# Fitting a nanobody to a DUF3942 domain-containing protein

The binding site on this DUF3942 domain-containing protein posed a mixed chemical problem. Aromatic rings on a helix and a strand lay close to acidic and basic side chains, so a binder had to cover greasy surface without stranding the charges around it. All structures and binding outcomes described here were computed, not measured.

Target sequence: MKKVDFRFEFTTKLKEYLDDEKDEKIIKDGHRDVIFHYLYALETEIGVVKNPNFTFFASGRRSHIVLENVEFKTEVNVKSNIIEITKIVDNVAIPLDTIVAKDRELFALGRNEKFSVQILEQYLFDTFGEKLGLK

Starting nanobody: QVQLVESGGGLVQPGGSLRLSCAASGFTFSDYLMTWVRQAPGKGPEWIATILFKGDALYADSTKGRFTISRDNAKNTLYLQMTSLKPEDTALYYCARAPYFGNGKFGEDYRGPGTQVTVSS

Predicted starting complex, target first:
């Protein structure tokens, strides 16, 4: 027969359910370890680019790739514990997806599936595919 | 208040070894790339090595194979293991925090005061 201290068990379970620190870690680590690492590898394969219309930036919390009038952007929003994926064309922002923490993993809401490098590649295709003739 | 404090420098004979440490505080260490740079008297700064978030390392040609960069995110500490030291390695060694990689370069926003390494008989 189990005697339960309601206040202790309730507060413990509620803290576990509301574990924003766990979700924050999953989101931050996801951008840092998956998104940054992939984009860093991508730029190293491109090599040194002298064209002033191309810029590349990647950090643990955000990235952007600009080619002329088209930009791809990723950003950790710490208040919401999400990763925002955005395409920008002629200074107009177009949301591509929102990545959340779900079941201790990264989940792409717009695609209703577990986030992966293949999905990141699809975002890049969606952003630059027309400009680069990859349609 | 970001702080980076280097230690482990000193006088060492040619062929010797040293291990430098960089203690970090005032920021989430694991969220940043970290870099070692050295500056010899009368010369400009020279990039030595950068360590990525997951521990992958990049080295300058001048120190590749002799120096090893590493990090311990649990201890907020960056390391540089130096071996086969030469007189031309004599310099002030400092660590730097790098918030980003862009246009083929690692950006640096804070650095420590450095630790002197002197290689001489």
């Amino acid at each position: 027969m189990k005697k339960v201290d309601f206040r202790f068990e309730f507060t413990t379970k509620l803290k576990e359910y509301l574990d924003d620190e766990k979700d924050e870690k999953i989101i931050k680590d996801g951008h840092r370890d998956v998104i940054f690492h992939y984009l860093y590898a991508l730029e190293t394969e491109i090599g040194v680019v002298k064209n002033p219309n191309f810029t590349f930036f990647a950090s643990g919390r955000r990235s952007h790739i600009v080619l002329e009038n088209v930009e791809f952007k990723t950003e950790v929003n710490v208040k919401s514990n999400i990763i925002e994926i955005t395409k920008i064309v002629d200074n107009v922002a177009i949301p591509l997806d929102t990545i959340v923490a779900k079941d201790r993993e990264l989940f792409a809401l717009g695609r209703n599936e577990k986030f992966s490098v293949q999905i990141l590649e699809q975002y890049l295709f969606d952003t630059f595919g027309e400009k680069l003739g990859l349609k | 208040q970001v702080q980076l404090v280097e230690s482990g420098g000193g006088l060492v004979q040619p062929g010797g070894s040293l291990r430098l440490s960089c203690a970090a505080s005032g920021f989430t260490f694991s969220d940043y790339l970290m870099t070692w740079v050295r500056q010899a008297p009368g010369k400009g700064p020279e990039w030595i090595a950068t360590i990525l978030f997951k521990g992958d390392a990049l080295y300058a040609d001048s120190t590749k194979g002799r120096f090893t960069i590493s990090r311990d995110n649990a201890k907020n500490t960056l390391y540089l293991q130096m071996t086969s030291l030469k007189p031309e390695d004599t310099a002030l060694y400092y660590c730097a925090r790098a918030p980003y990689f862009g246009n083929g370069k690692f950006g640096e926003d804070y650095r420590g005061p450095g630790t002197q390494v002197t290689v001489s008989s």

Numbering runs sequentially along each chain and follows no antibody scheme. In the starting complex, the nanobody's CDR1 loop met target Arg32, Phe36 and Arg61, CDR2 lay along the helix bearing Phe36 and Tyr40, and CDR3 reached Glu43 and the strand from Phe56 to Ala58. Each variant was built on and compared with the best design so far, called the template.

## D31W

Variant D31W had lower predicted affinity than the template. In CDR1, Asp31 had formed a salt bridge with target Arg61, which neutral tryptophan cannot make. Losing that pairing without compensation may have been the cost, but the variant could not be placed reliably on the target. Asp31 stayed.

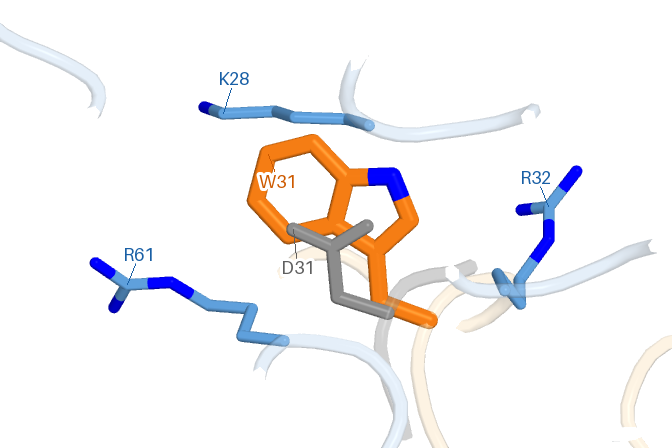
D31W beside target Lys28, Arg32 and Arg61, with the old side chain in gray, the new one in orange and target residues in blue. Throughout, dashed lines are the polar contacts of just the one model drawn; the text follows the consensus of the predictions, so the two can differ.

## F53V

Introduced into the template, F53V was a predicted setback for binding. Phe53 in CDR2 had rested against target Arg32, Phe36 and Gly60. Valine's contacts were uncertain, but its short, branched side chain probably could not span the surface that the ring had covered. The edit was dropped.

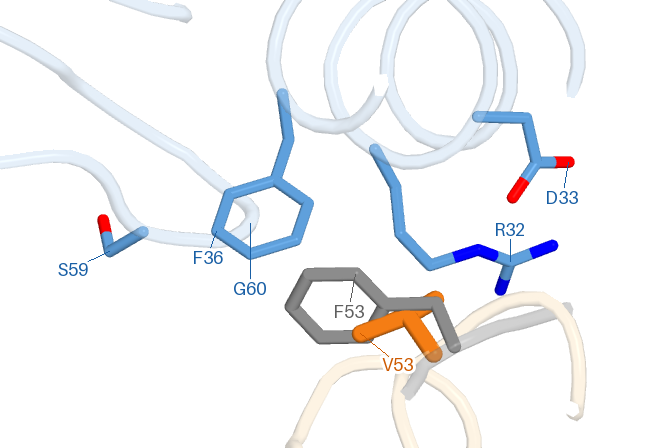
F53V laid onto the earlier pose, with target Arg32, Asp33, Phe36, Ser59 and Gly60.

## Y100H and F101Y

With Y100H and F101Y together, the binder was expected to bind less tightly. In CDR3, Tyr100 had touched target Phe57 and Ser59, while Phe101 had nestled among Phe36, Tyr40, Glu43 and Phe56 and paired its backbone with that of Ala58. No dependable arrangement emerged for the variant, and this comparison could not separate the two edits. The template was unchanged.

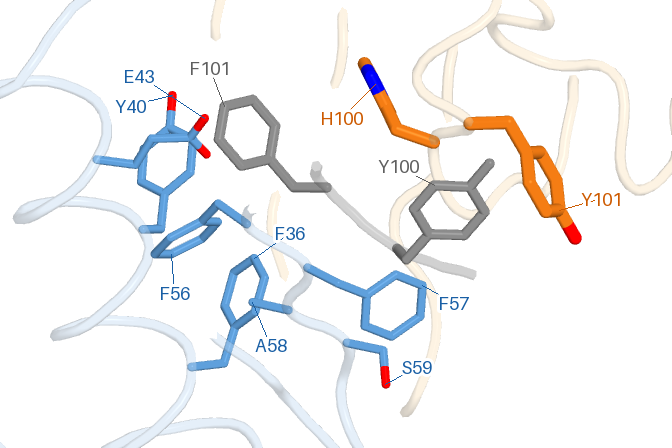
Y100H and F101Y laid onto the earlier pose, with target Phe36, Tyr40, Glu43 and Phe56 through Ser59.

## D31E

Here is what D31E did to the binder: it lowered predicted affinity. Glutamate kept the charge that had paired Asp31 with target Arg61, but its placement was unresolved. Negative charge alone was apparently insufficient, perhaps because the longer, more flexible side chain positioned it less well. Aspartate was retained.

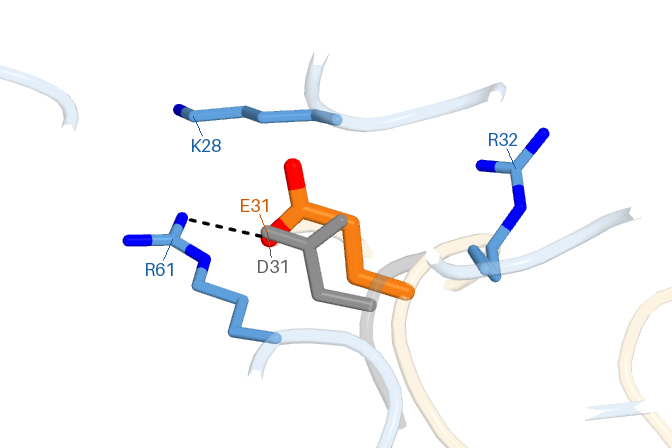
D31E with target Lys28, Arg32 and Arg61.

## F101Y

Variant F101Y had far higher predicted affinity and became the template. Tyr101 left the site that Phe101 had occupied and settled against target Phe57, as did binder Pro99. Binder Tyr100 moved from Phe57 to target Tyr40 and hydrogen-bonded to Glu43. Meanwhile, binder Leu58 drew away from Tyr40, and Asn103 lost its backbone pairing with target Phe56.

A single hydroxyl had thus rearranged the modelled CDR3 contacts. The gain plausibly came from that rearrangement, since the added hydroxyl had no evident partner on the target. The result also implicated Y100H in the earlier paired loss.

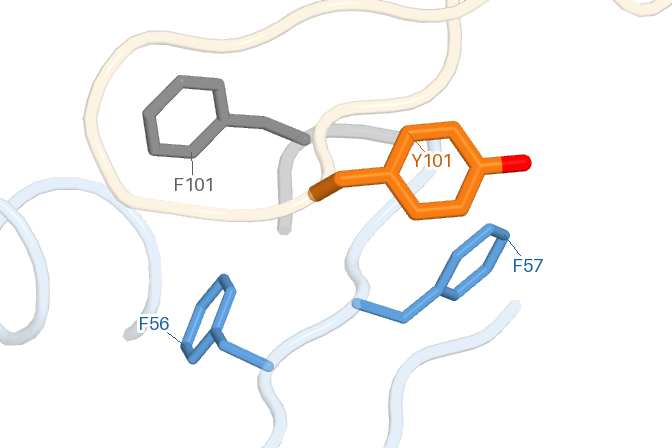
F101Y with target Phe56 and Phe57, the old binder laid onto the new pose.

## L33V

Introduced into this template, L33V was a major setback for predicted binding and was discarded. Leu33 in CDR1 had leaned on target Phe36, whereas the valine variant had no well-defined placement. Both side chains are hydrophobic, so the loss suggested that leucine's extra reach mattered.

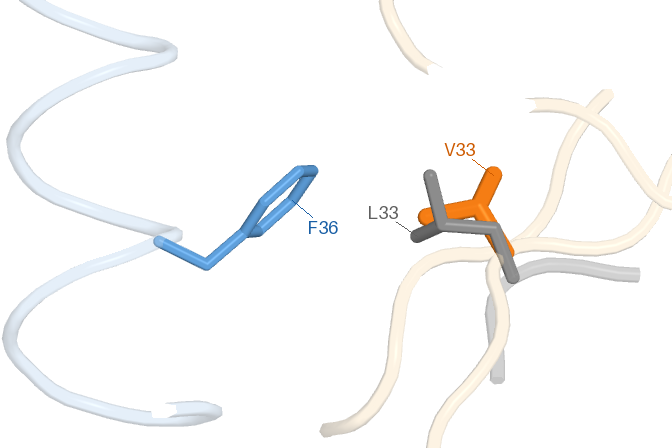
L33V beside target Phe36.

## N103R and F106P

With N103R and F106P in CDR3, the binder was expected to bind far less tightly. Asn103 had touched target Val48 and hydrogen-bonded to Glu43 and the Val49 backbone, while Phe106 had only grazed Tyr40. The new contacts could not be established. Arginine might have been too long, or proline might have distorted the loop, and neither edit was kept.

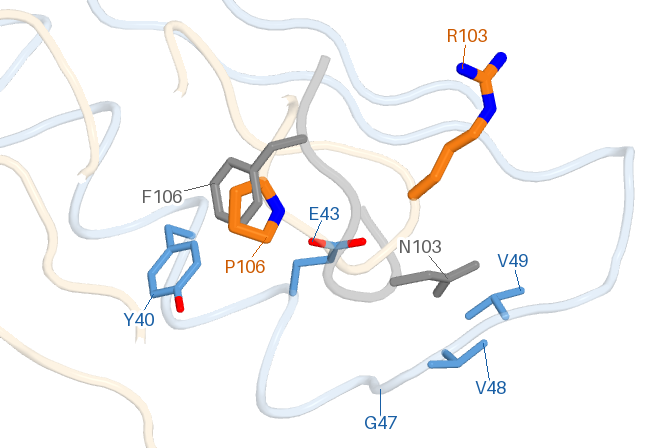
N103R and F106P with target Tyr40, Glu43, Gly47, Val48 and Val49.

## P99L

P99L raised the binder's predicted affinity and was carried forward. Both proline and leucine at this CDR3 position lay against target Phe57, so the contacts alone did not explain the gain. A larger hydrophobic side chain may have covered the ring better, or removing proline may have relaxed the backbone.

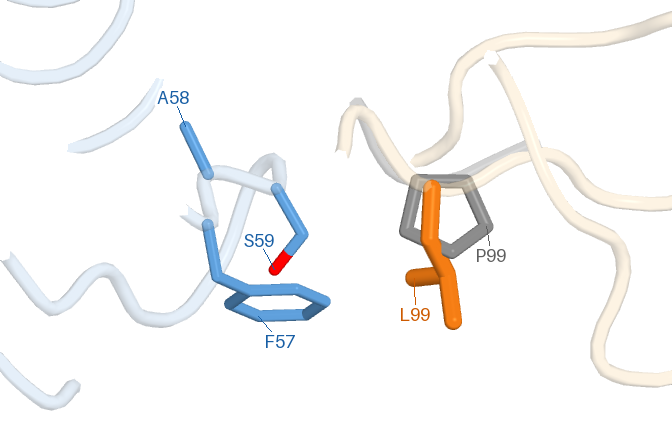
P99L with target Phe57, Ala58 and Ser59.

## F53Q

Variant F53Q had far lower predicted affinity than the template. Phe53 had still been covering target Arg32, Phe36 and Gly60, and the glutamine variant yielded no trustworthy complex. Since both a small hydrophobic residue and a longer polar one had fallen short, a broad nonpolar ring seemed to suit this spot. Phe53 stayed.

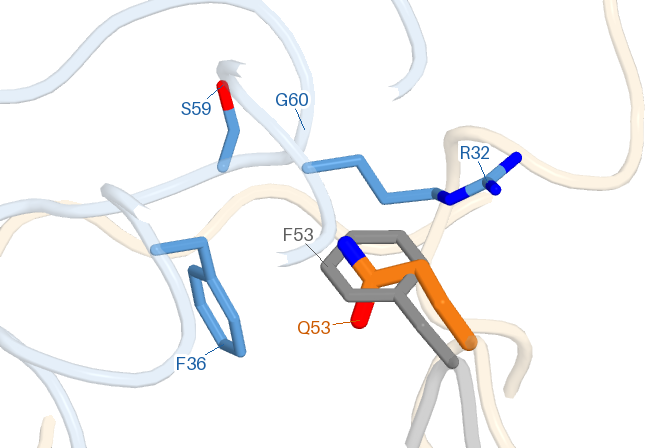
F53Q laid onto the earlier pose, with target Arg32, Phe36, Ser59 and Gly60.

## Y100T

Introduced into the template, Y100T was a severe predicted setback and was rejected. Tyr100 had fitted among target Tyr40, Glu43 and Phe56, hydrogen-bonding to Glu43 and pairing backbones with Ala58. Threonine's position was uncertain. It retains a hydroxyl, but probably had neither the bulk to fill this site nor the length to reach Glu43. Histidine, tried earlier alongside Tyr101, is also shorter than tyrosine.

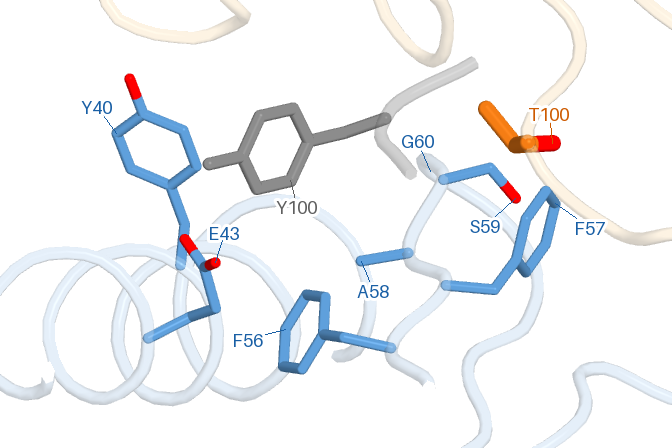
Y100T laid onto the earlier pose, with target Tyr40, Glu43 and Phe56 through Gly60.

## S30D and L58K

With S30D and L58K, the binder was expected to bind more tightly, and both edits entered the template. In CDR1, Ser30 had hydrogen-bonded to target Arg32, which Asp30 merely brushed. In CDR2, Lys58 stayed at the fringe of target Tyr40, like leucine before it.

These contacts did not account for the improvement. Longer-range attraction between aspartate and the target's basic patch was one possibility, and a more water-friendly residue at binder position 58 was another. Neither edit was tested alone.

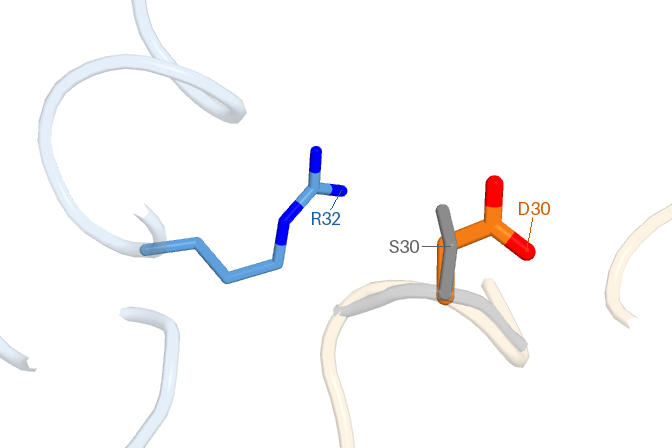
S30D beside target Arg32.

## N103V and F106I

Here is what N103V and F106I did together: they lowered predicted affinity. Val103 kept the backbone hydrogen bond to target Glu43 and touched Thr44, Gly47 and Val48, but lost asparagine's bond to the Val49 backbone. Ile106 made no lasting contact where phenylalanine had skimmed Tyr40.

Elsewhere, binder Leu52 reached target Phe36, and binder Lys58 and Lys105 hydrogen-bonded to Tyr40 and the Val49 backbone, respectively. These additions apparently failed to offset the losses, though neither edit could be blamed individually. Both were dropped.

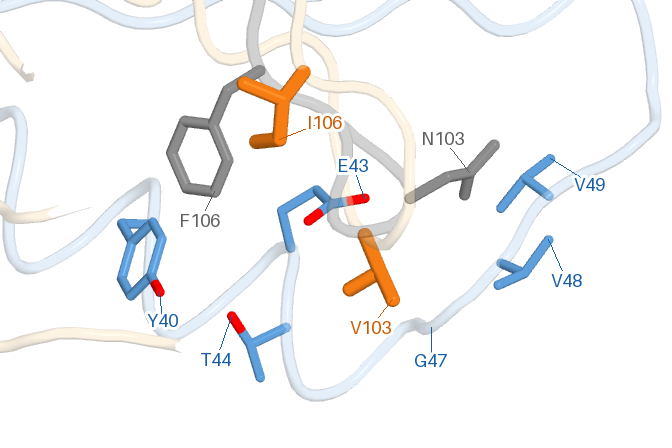
N103V and F106I with target Tyr40, Glu43, Thr44, Gly47, Val48 and Val49.

## G102A

Variant G102A had far lower predicted affinity than the template. Gly102 in CDR3 had made only glancing contact with target Glu43 and Phe56. Alanine met Phe57 instead, and the binder shifted. Its Tyr100 moved to Phe57, Tyr101 took over the contacts with target Tyr40 and Glu43, and Leu99 lost Phe57.

This resembled a reversal of the rearrangement seen with F101Y. Glycine's small size or backbone freedom probably permitted the preferred loop shape, and it was retained.

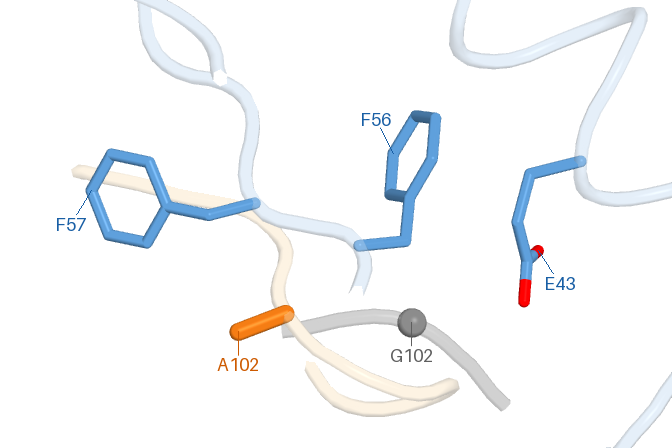
G102A with target Glu43, Phe56 and Phe57.

## Y101F

Introduced into the template, Y101F was roughly neutral for predicted binding, so Tyr101 stayed. Either ring rested on target Phe57. Although F101Y had brought a large gain earlier, the hydroxyl now appeared dispensable. Intervening edits, perhaps P99L, may have let the loop hold its arrangement without it.

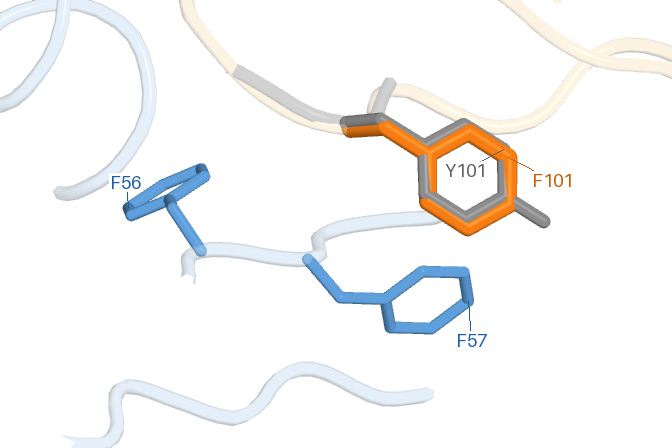
Y101F with target Phe56 and Phe57.

## D31W on the updated template

With D31W, the binder was now expected to bind about as tightly as the template. Asp31's salt bridges to target Arg32 and Arg61 gave way to tryptophan lying against Lys28, Arg32, Gly60, Arg61, Val76 and Val78, with hydrogen bonds to the Lys28 and Gly60 backbones. Binder Thr28 also hydrogen-bonded to target Lys28, and binder Asp30 gained a salt bridge and a backbone hydrogen bond with Arg32.

Asp30, absent when D31W was first tried, may have helped replace the missing charge. The broader contact brought no clear net benefit, and Asp31 remained.

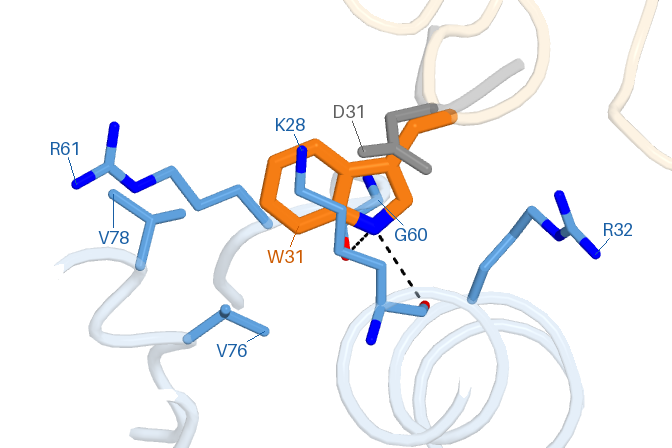
D31W with target Lys28, Arg32, Gly60, Arg61, Val76 and Val78.

## F53Q on the updated template

F53Q again lowered predicted affinity sharply and was discarded. This time glutamine could be placed, touching target Arg32 and Phe36 but missing the contact that Phe53 made with Gly60. A flexible amide was presumably a poor substitute for a flat hydrophobic face, even against the same neighbours.

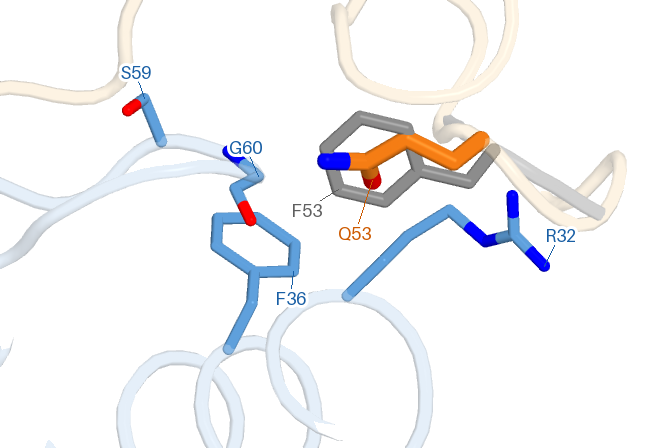
F53Q with target Arg32, Phe36, Ser59 and Gly60.

## L99F

Variant L99F had predicted affinity similar to the template's. Phe99 lay against target Phe57 as leucine had, but binder Tyr101 lost its contact with that ring. The larger side chain may simply have displaced its neighbour from a shared surface. Leu99 was kept.

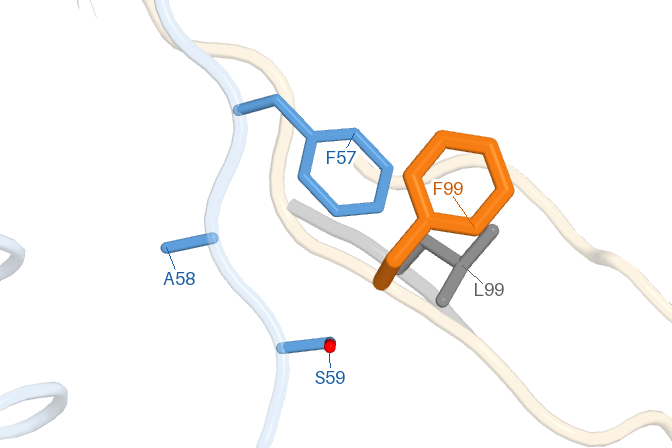
L99F with target Phe57, Ala58 and Ser59.

## The design with S30D, L58K, P99L and F101Y

The best design overall carried S30D, L58K, P99L and F101Y. It was predicted to bind far better than the starting nanobody, and its interface was modelled with confidence.

Final sequence: QVQLVESGGGLVQPGGSLRLSCAASGFTFDDYLMTWVRQAPGKGPEWIATILFKGDAKYADSTKGRFTISRDNAKNTLYLQMTSLKPEDTALYYCARALYYGNGKFGEDYRGPGTQVTVSS

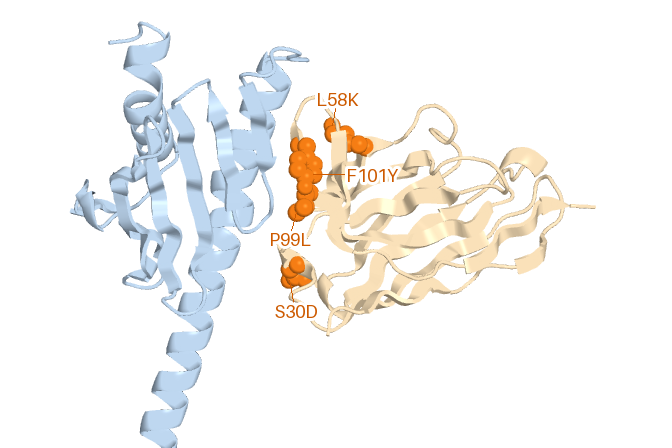
The whole final complex, with the target in pale blue, the binder in pale orange and side chains that differ from the start as orange spheres.

## What this target wanted from a binder

In CDR3, the predictions favored Tyr100 seated among target Tyr40, Glu43 and Phe56, with its backbone paired to Ala58. Target Phe57 was best covered by leucine or phenylalanine at binder position 99. Position 101 suited tyrosine, with phenylalanine comparable in the later template. Gly102 appeared to support this arrangement, while Asn103 supplied hydrogen bonds to target Glu43 and Val49, although its contribution was never isolated.

Around target Phe36, the predictions favored the reach of binder Leu33 and the ring of Phe53. Binder Leu52 touched Tyr40 and Lys54 paired with target Asp33, but neither was varied. The basic patch of target Arg32 and Arg61 suited aspartate at binder position 31, with tryptophan matching it only in the later template. Binder Asp30 and Lys58 were favored as a pair.

The predictions argued against shrinking binder positions 33, 53 or 100, making 53 polar, lengthening Asp31 to glutamate, adding a side chain at 102, or making either paired replacement at 103 and 106. They rewarded how well the loops fitted as a whole, and added contacts alone did not ensure a gain.